Interviewer: A loop aspartate, ringed by the binder's charged side chains, stands out on this target, a polymerase nucleotidyl transferase domain-containing protein from Spirochaetota.

The target is: MDINIADYSRTIKTILKHQLKTMILFGSRARGDFNPDSDYDFLIVLKHKEESLLDKIKNSQLDFLNQYDLLASCLVLDESEWKEEQKYPLGKNILKEGKIL

The starting 90-residue minibinder is: MPSSSRYRITFTVASEGGRAVVTGVRVERLEAGDDDAARARAEVARLIRDGAKLLQLFPFDSDEPKRLTVEYRSGQRIAAAIRRLLAQLQ

Here is the predicted structure of the unmutated complex.
Amino acid sequence: MDINIADYSRTIKTILKHQLKTMILFGSRARGDFNPDSDYDFLIVLKHKEESLLDKIKNSQLDFLNQYDLLASCLVLDESEWKEEQKYPLGKNILKEGKIL
Amino acid sequence: MPSSSRYRITFTVASEGGRAVVTGVRVERLEAGDDDAARARAEVARLIRDGAKLLQLFPFDSDEPKRLTVEYRSGQRIAAAIRRLLAQLQ
């Protein structure tokens, strides 16, 4: 596993703890067709979407940019939003290609 | 050793649902270096793309669009320019 992915996954799990339902890597980094400058695409599913949690995730994205000079692009959903997203192309692609972290 | 190019990048930001949305970008080359022009343009494109995505994480509730301007020198990390961009949204 890419060390950037492992470190960021650990950070998110530490920040969110029991509020984190699922974390999935998707996009080119999950498919393997990325280049060195490609974004990291993460799905983060929360028990409840609270503004304080969204702020923590935002700050982690800024730290990731500072550390790696790359974007951690986070799609943040609650459980019902994730269930709905699975009806559309993006959610279907995440289910097909995603790597559970 | 090739000299770097320097750019001024201006983002126009509007409010959509209380969040920042980039509605326009202007790029002006302030100094032309003799570096690889295709690589320099790709770096600026990354700055624009990533900057726009990160700007949208911030609240912005204004009836008037705001212009945010950063300078970027090719070959440098984009993180510093993006941080300066985000700081202006206040």

How do they meet?

Designer: That aspartate is the target's Asp39. The binder's first helix runs past it and over target Leu71, while its second helix meets target Leu65, Asn66 and Asp69. Every structure and binding outcome here is computed, not measured.

Interviewer: Are E43R and I78R together predicted to gain affinity?

Designer: The binder's Glu43, in the first helix, has no steady contact, while Ile78, in the second, hydrogen-bonds through its backbone to target Asp69. Predicted affinity is about unchanged, so the start remains the working design. Arg43 grazes Asp69, and Arg78 adds a bond to its backbone, but the binder's Arg46 trades that backbone for target Asp37's. These changes may cancel.

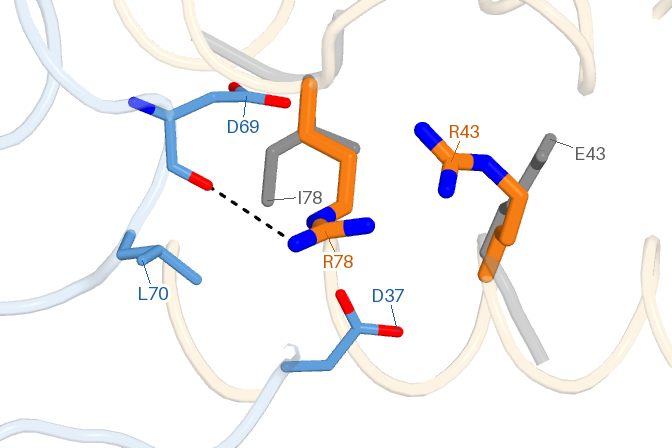
E43R and I78R near target Asp37, Asp69 and Leu70, with old side chains gray, new ones orange and target residues blue. Each close-up shows one of several predicted models, with close polar atoms joined by dashes; the description keeps to bonds found in a majority of the models.

Interviewer: How does K53R alter recognition of the target?

Designer: The binder's Lys53, in the first helix, forms a salt bridge with target Asp39 and lies against target Leu71. Predicted recognition worsens sharply, with no reliable pose. Arginine keeps the charge, so its broader tip may fit poorly.

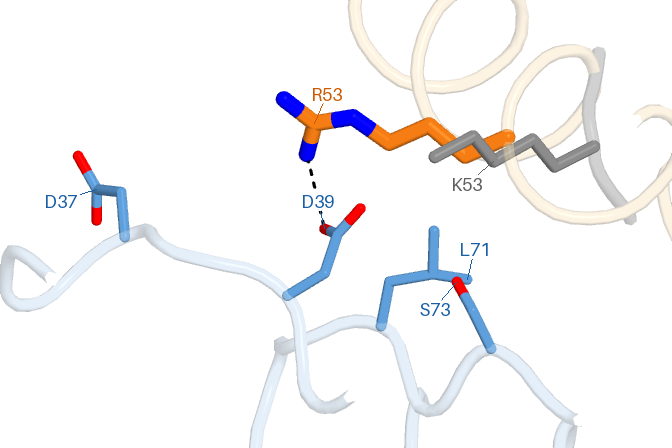
K53R beside target Asp39, Leu71 and Ser73.

Interviewer: If A79R were made, would predicted binding suffer?

Designer: The binder's Ala79, in the second helix, touches target Leu65 and bonds through its backbone to target Asp69. Yes, predicted binding would suffer badly. No convincing pose emerges, perhaps because arginine lacks room there.

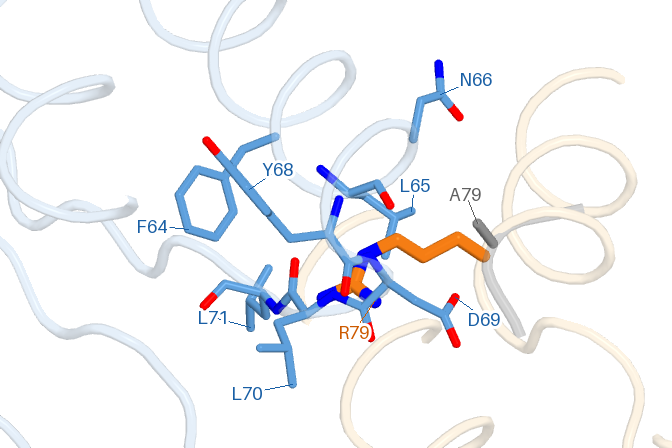
A79R overlaid on the earlier pose, near target Leu65, Asn66 and Asp69.

Interviewer: So if I introduce L54V and R77H, does modelled binding go down?

Designer: The binder's first-helix Leu54 rests on target Leu71, and its loop Arg77 contacts target Asp69 and bonds to target Asn66's backbone. Yes, modelled binding drops steeply, leaving no dependable pose. Shorter side chains may fail to reach, but neither mutation is isolated.

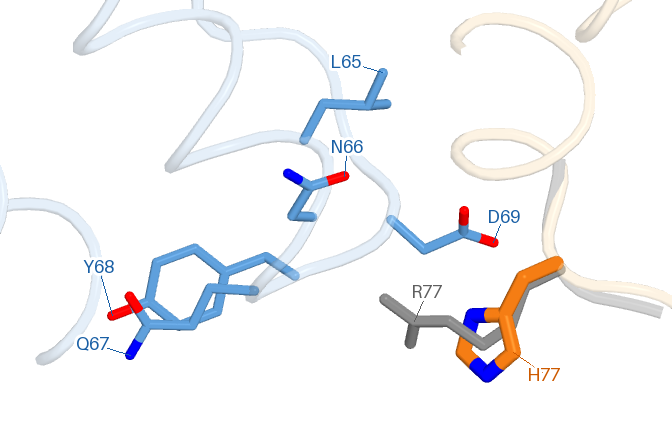
R77H overlaid on the earlier pose, near target Asn66 and Asp69.

Interviewer: What would you expect from R49L with L57F?

Designer: In the binder's first helix, Arg49 pairs with target Asp39 and Leu57 leans on target Lys58. Expect much weaker binding. The mutant cannot be placed with confidence. Leucine cannot form the salt bridge and phenylalanine may crowd its neighbours, so either could be responsible.

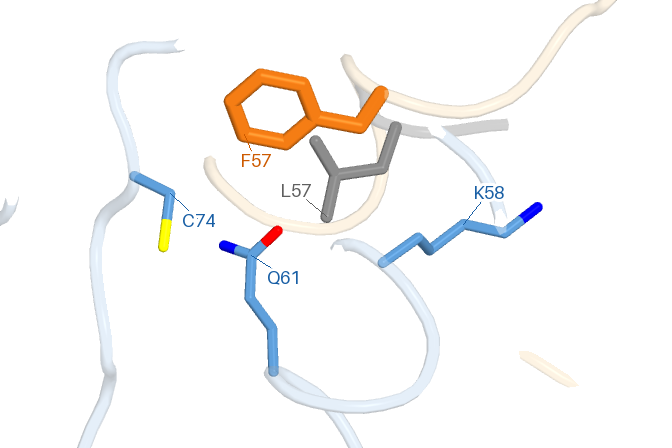
L57F overlaid on the earlier pose, near target Lys58, Gln61 and Cys74.

Interviewer: Are V21A and A80D a predicted gain in affinity?

Designer: Neither Val21, in the binder's second strand, nor Ala80, in its second helix, steadily touches the target. Yes, predicted affinity improves, and both mutations enter the working design. The new residues make no steady contact either, so the contacts don't explain the gain, and neither can be credited alone.

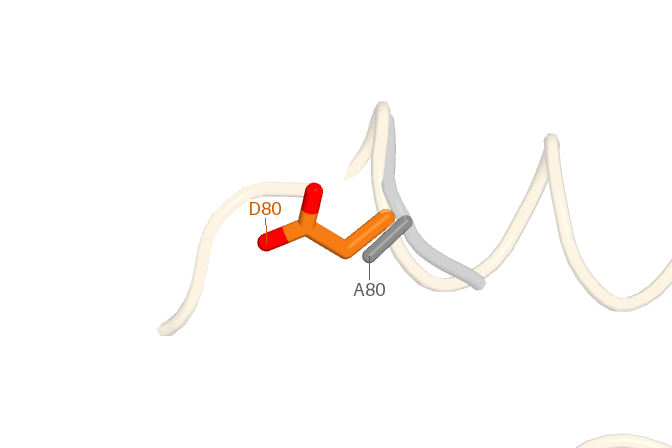
A80D, with no target residue close enough to draw.

Interviewer: How does D50Y alter recognition?

Designer: The binder's Asp50, in the first helix, touches target Leu71 and sits near the like-charged target Asp39. Predicted recognition improves, and D50Y joins the working design. Tyr50 lies across target Leu65, Leu70 and Leu71. The binder's Arg46 also gains a salt bridge to target Asp37, and its Leu54 reaches target Leu62. Relief of charge repulsion plausibly contributes, though it need not be the whole explanation.

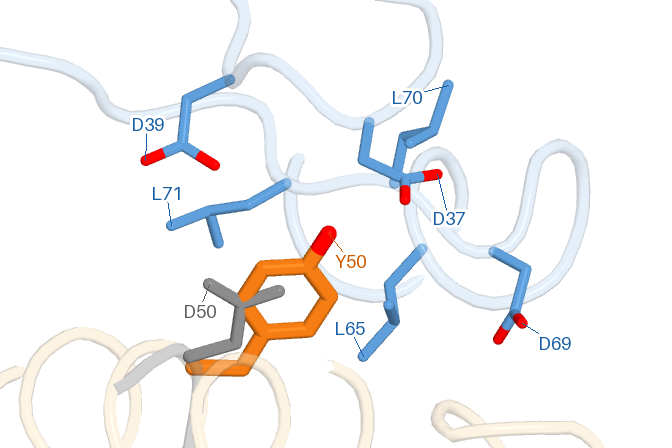
D50Y among target Asp39, Leu65, Leu70 and Leu71.

Interviewer: Would predicted binding suffer with I82L and L86V?

Designer: In the binder's second helix, Ile82 sits against target Leu65 and Leu86 brushes target Leu62. Yes, predicted binding would suffer. Leu82 keeps its contact, but both Val86 and the binder's Leu54 lose touch with Leu62. That loss may outweigh new polar contacts elsewhere.

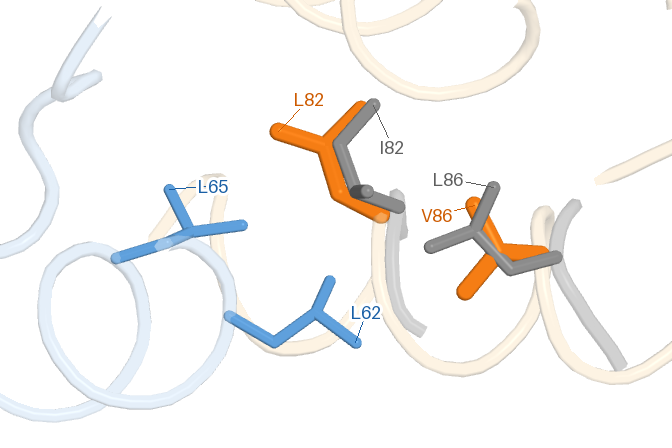
I82L and L86V beside target Leu62 and Leu65.

Interviewer: If I introduce Y50W and L57K, does modelled binding go down?

Designer: The binder's Tyr50 covers the target's leucine patch, and its Leu57 meets target Lys58. Yes, modelled binding falls a long way. Trp50 keeps the patch and bonds to target Asp39, and Lys57 bonds to target Cys74's backbone, but the binder's Arg46 loses its bond to target Asp69. Tryptophan's bulk, or a positive charge beside Lys58, could be the cost.

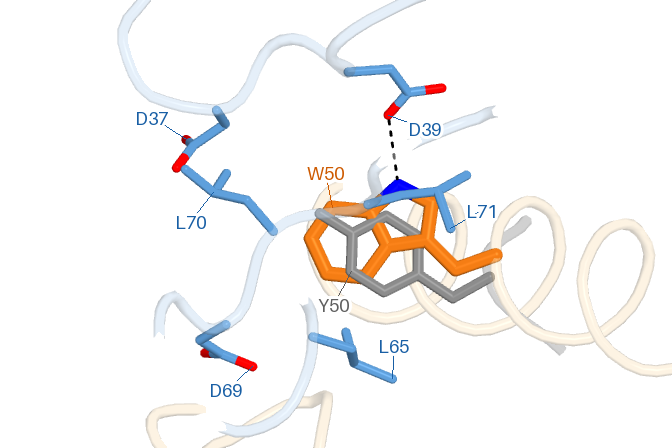
Y50W among target Asp39, Leu65, Asp69 and Leu71.

Interviewer: What would you expect from K53N with L54K?

Designer: The binder's Lys53 holds target Asp39 and Leu71, and its Leu54 touches target Leu62 and Leu71. Expect far weaker binding, with no trustworthy pose. Losing a salt bridge and putting a charge among leucines are both plausible causes.

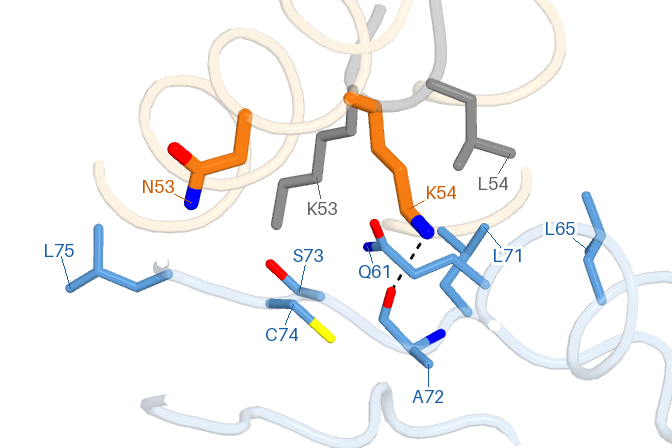
K53N and L54K near target Gln61, Leu65 and Leu71.

Interviewer: Is R83Y predicted to be a gain-of-affinity mutation?

Designer: The binder's Arg83, in the second helix, hydrogen-bonds to target Asn66. No, predicted affinity is roughly unchanged, and the working design keeps arginine. Tyr83 lies against target Leu62 and Asn66 and bonds to Leu62's backbone, apparently an even exchange.

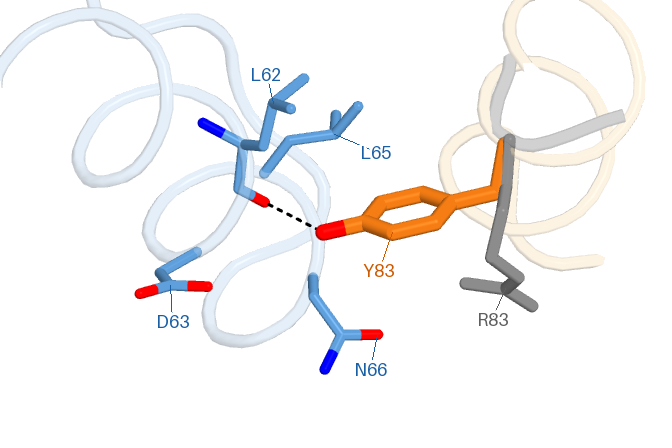
R83Y beside target Leu62 and Asn66.

Interviewer: How does F58T alter recognition?

Designer: The binder's Phe58, in a loop, rests against the target's Lys58. Predicted recognition worsens greatly. Threonine only skims that lysine, which suggests that a large nonpolar surface along its hydrocarbon stem matters.

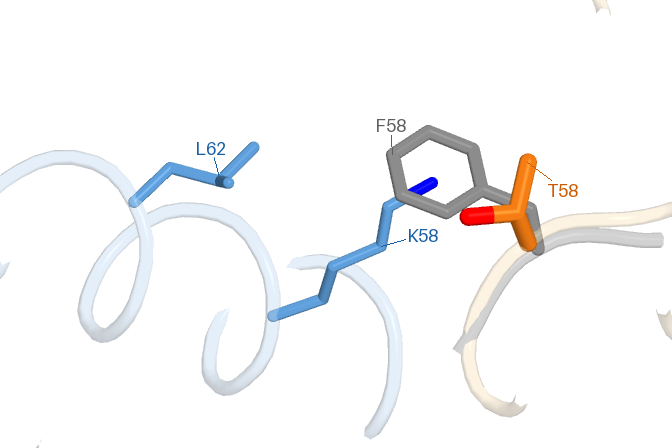
F58T beside target Lys58 and Leu62.

Interviewer: If Y50V were made, would predicted binding suffer?

Designer: The binder's Tyr50 spans target Leu65, Leu70 and Leu71. No, predicted binding would hold about steady, and tyrosine stays. Val50 keeps only Leu71, but the binder's Ile78 picks up Leu65, and its Arg46 shifts its salt bridge from target Asp37 to Asp69. A ring seems dispensable, perhaps because neighbours compensate.

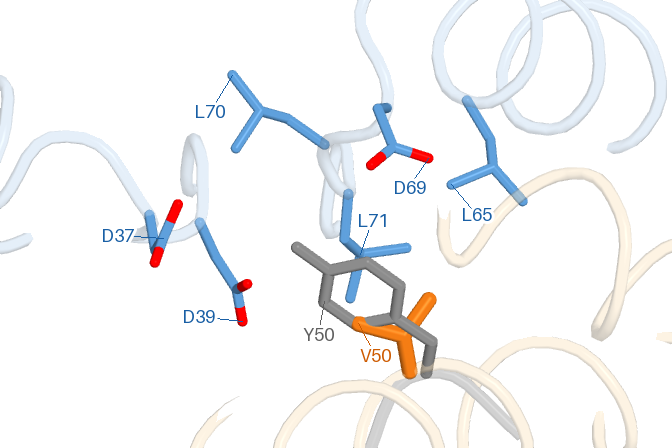
Y50V among target Asp39, Leu65, Leu70 and Leu71.

Interviewer: So with R77G and L86I, does modelled binding go down?

Designer: The binder's Arg77 engages target Asn66 and Asp69, while its Leu86 grazes target Leu62. Yes, modelled binding drops heavily. Gly77 loses the bond to Asn66 and scarcely reaches Asp69. Ile86 still grazes Leu62, but the binder's Leu54 loses it. The missing arginine is the likelier cause, though this mutant cannot establish that.

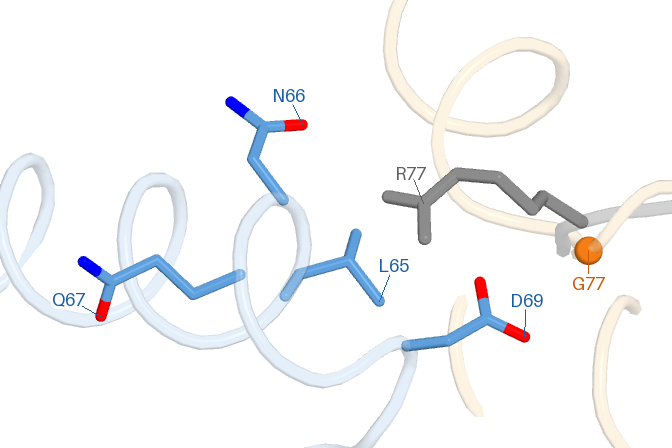
R77G beside target Asn66 and Asp69.

Interviewer: What would you expect from L57I?

Designer: The binder's Leu57 lies along target Lys58. Expect weaker binding. Isoleucine keeps that contact, and the binder's Tyr50 even gains a bond to target Leu71's backbone, so the contacts don't account for the decline. Branching nearer the backbone may suit the helix less well.

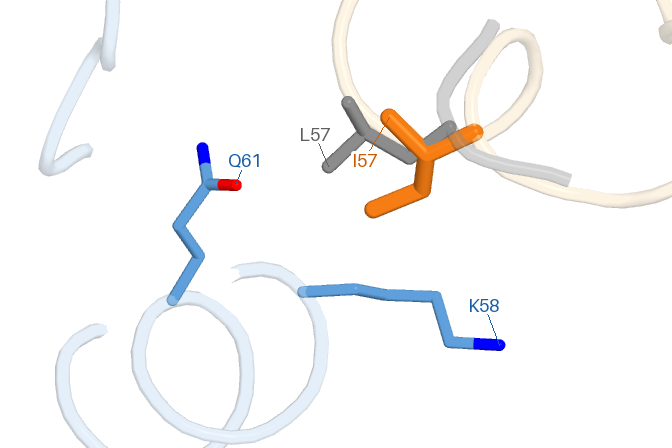
L57I beside target Lys58 and Gln61.

Interviewer: Is Y50F a predicted gain in affinity?

Designer: The binder's Tyr50 again starts against target Leu65, Leu70 and Leu71. No, predicted affinity is greatly reduced. Phe50 touches the same leucines, although the binder's Leu54 loses target Leu62. Valine also lacks a hydroxyl and is tolerated, so that absence alone is no explanation, and the size of the drop remains unexplained.

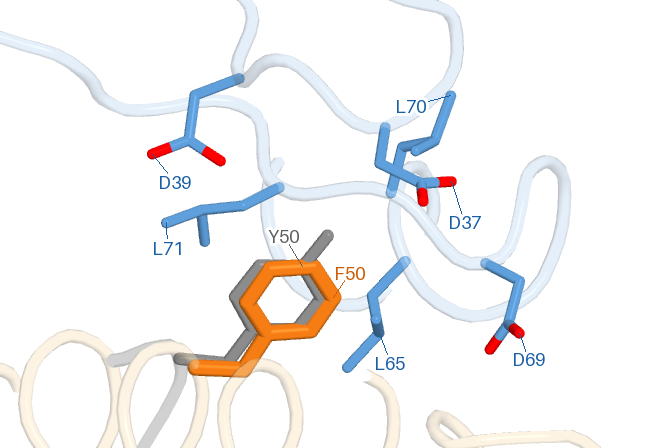
Y50F among target Asp39, Leu65, Leu70 and Leu71.

Interviewer: Which design comes out best overall?

Designer: The one carrying V21A, A80D and D50Y, which is predicted to bind far better than the start.

Its sequence is: MPSSSRYRITFTVASEGGRAAVTGVRVERLEAGDDDAARARAEVARLIRYGAKLLQLFPFDSDEPKRLTVEYRSGQRIADAIRRLLAQLQ

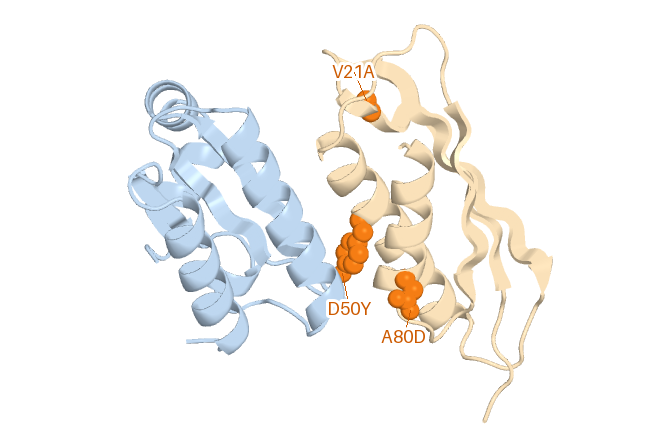
The whole final complex, with the target pale blue, the binder pale orange and side chains that differ from the start as orange spheres.

Interviewer: What does this target want from a binder?

Designer: The predictions favor positive side chains facing its acidic loops: binder Arg49 and Lys53 at target Asp39, Arg46 at target Asp37, and Arg77 near target Asn66 and Asp69. They also favor nonpolar contact, with binder Leu54, a small Ala79 and Ile82 against the target's leucines, and binder Leu57 and Phe58 against target Lys58. The backbone at binder positions 78 and 79 bonds to target Asp69. Binder position 50 does best with tyrosine or valine, and 83 accepts arginine or tyrosine.

The predictions disfavor aspartate or phenylalanine at binder position 50, arginine at 53 or 79, isoleucine at 57 and threonine at 58. Replacing binder Arg49, Leu54, Arg77 or Ile82 also looks risky, though that evidence comes only from paired mutations.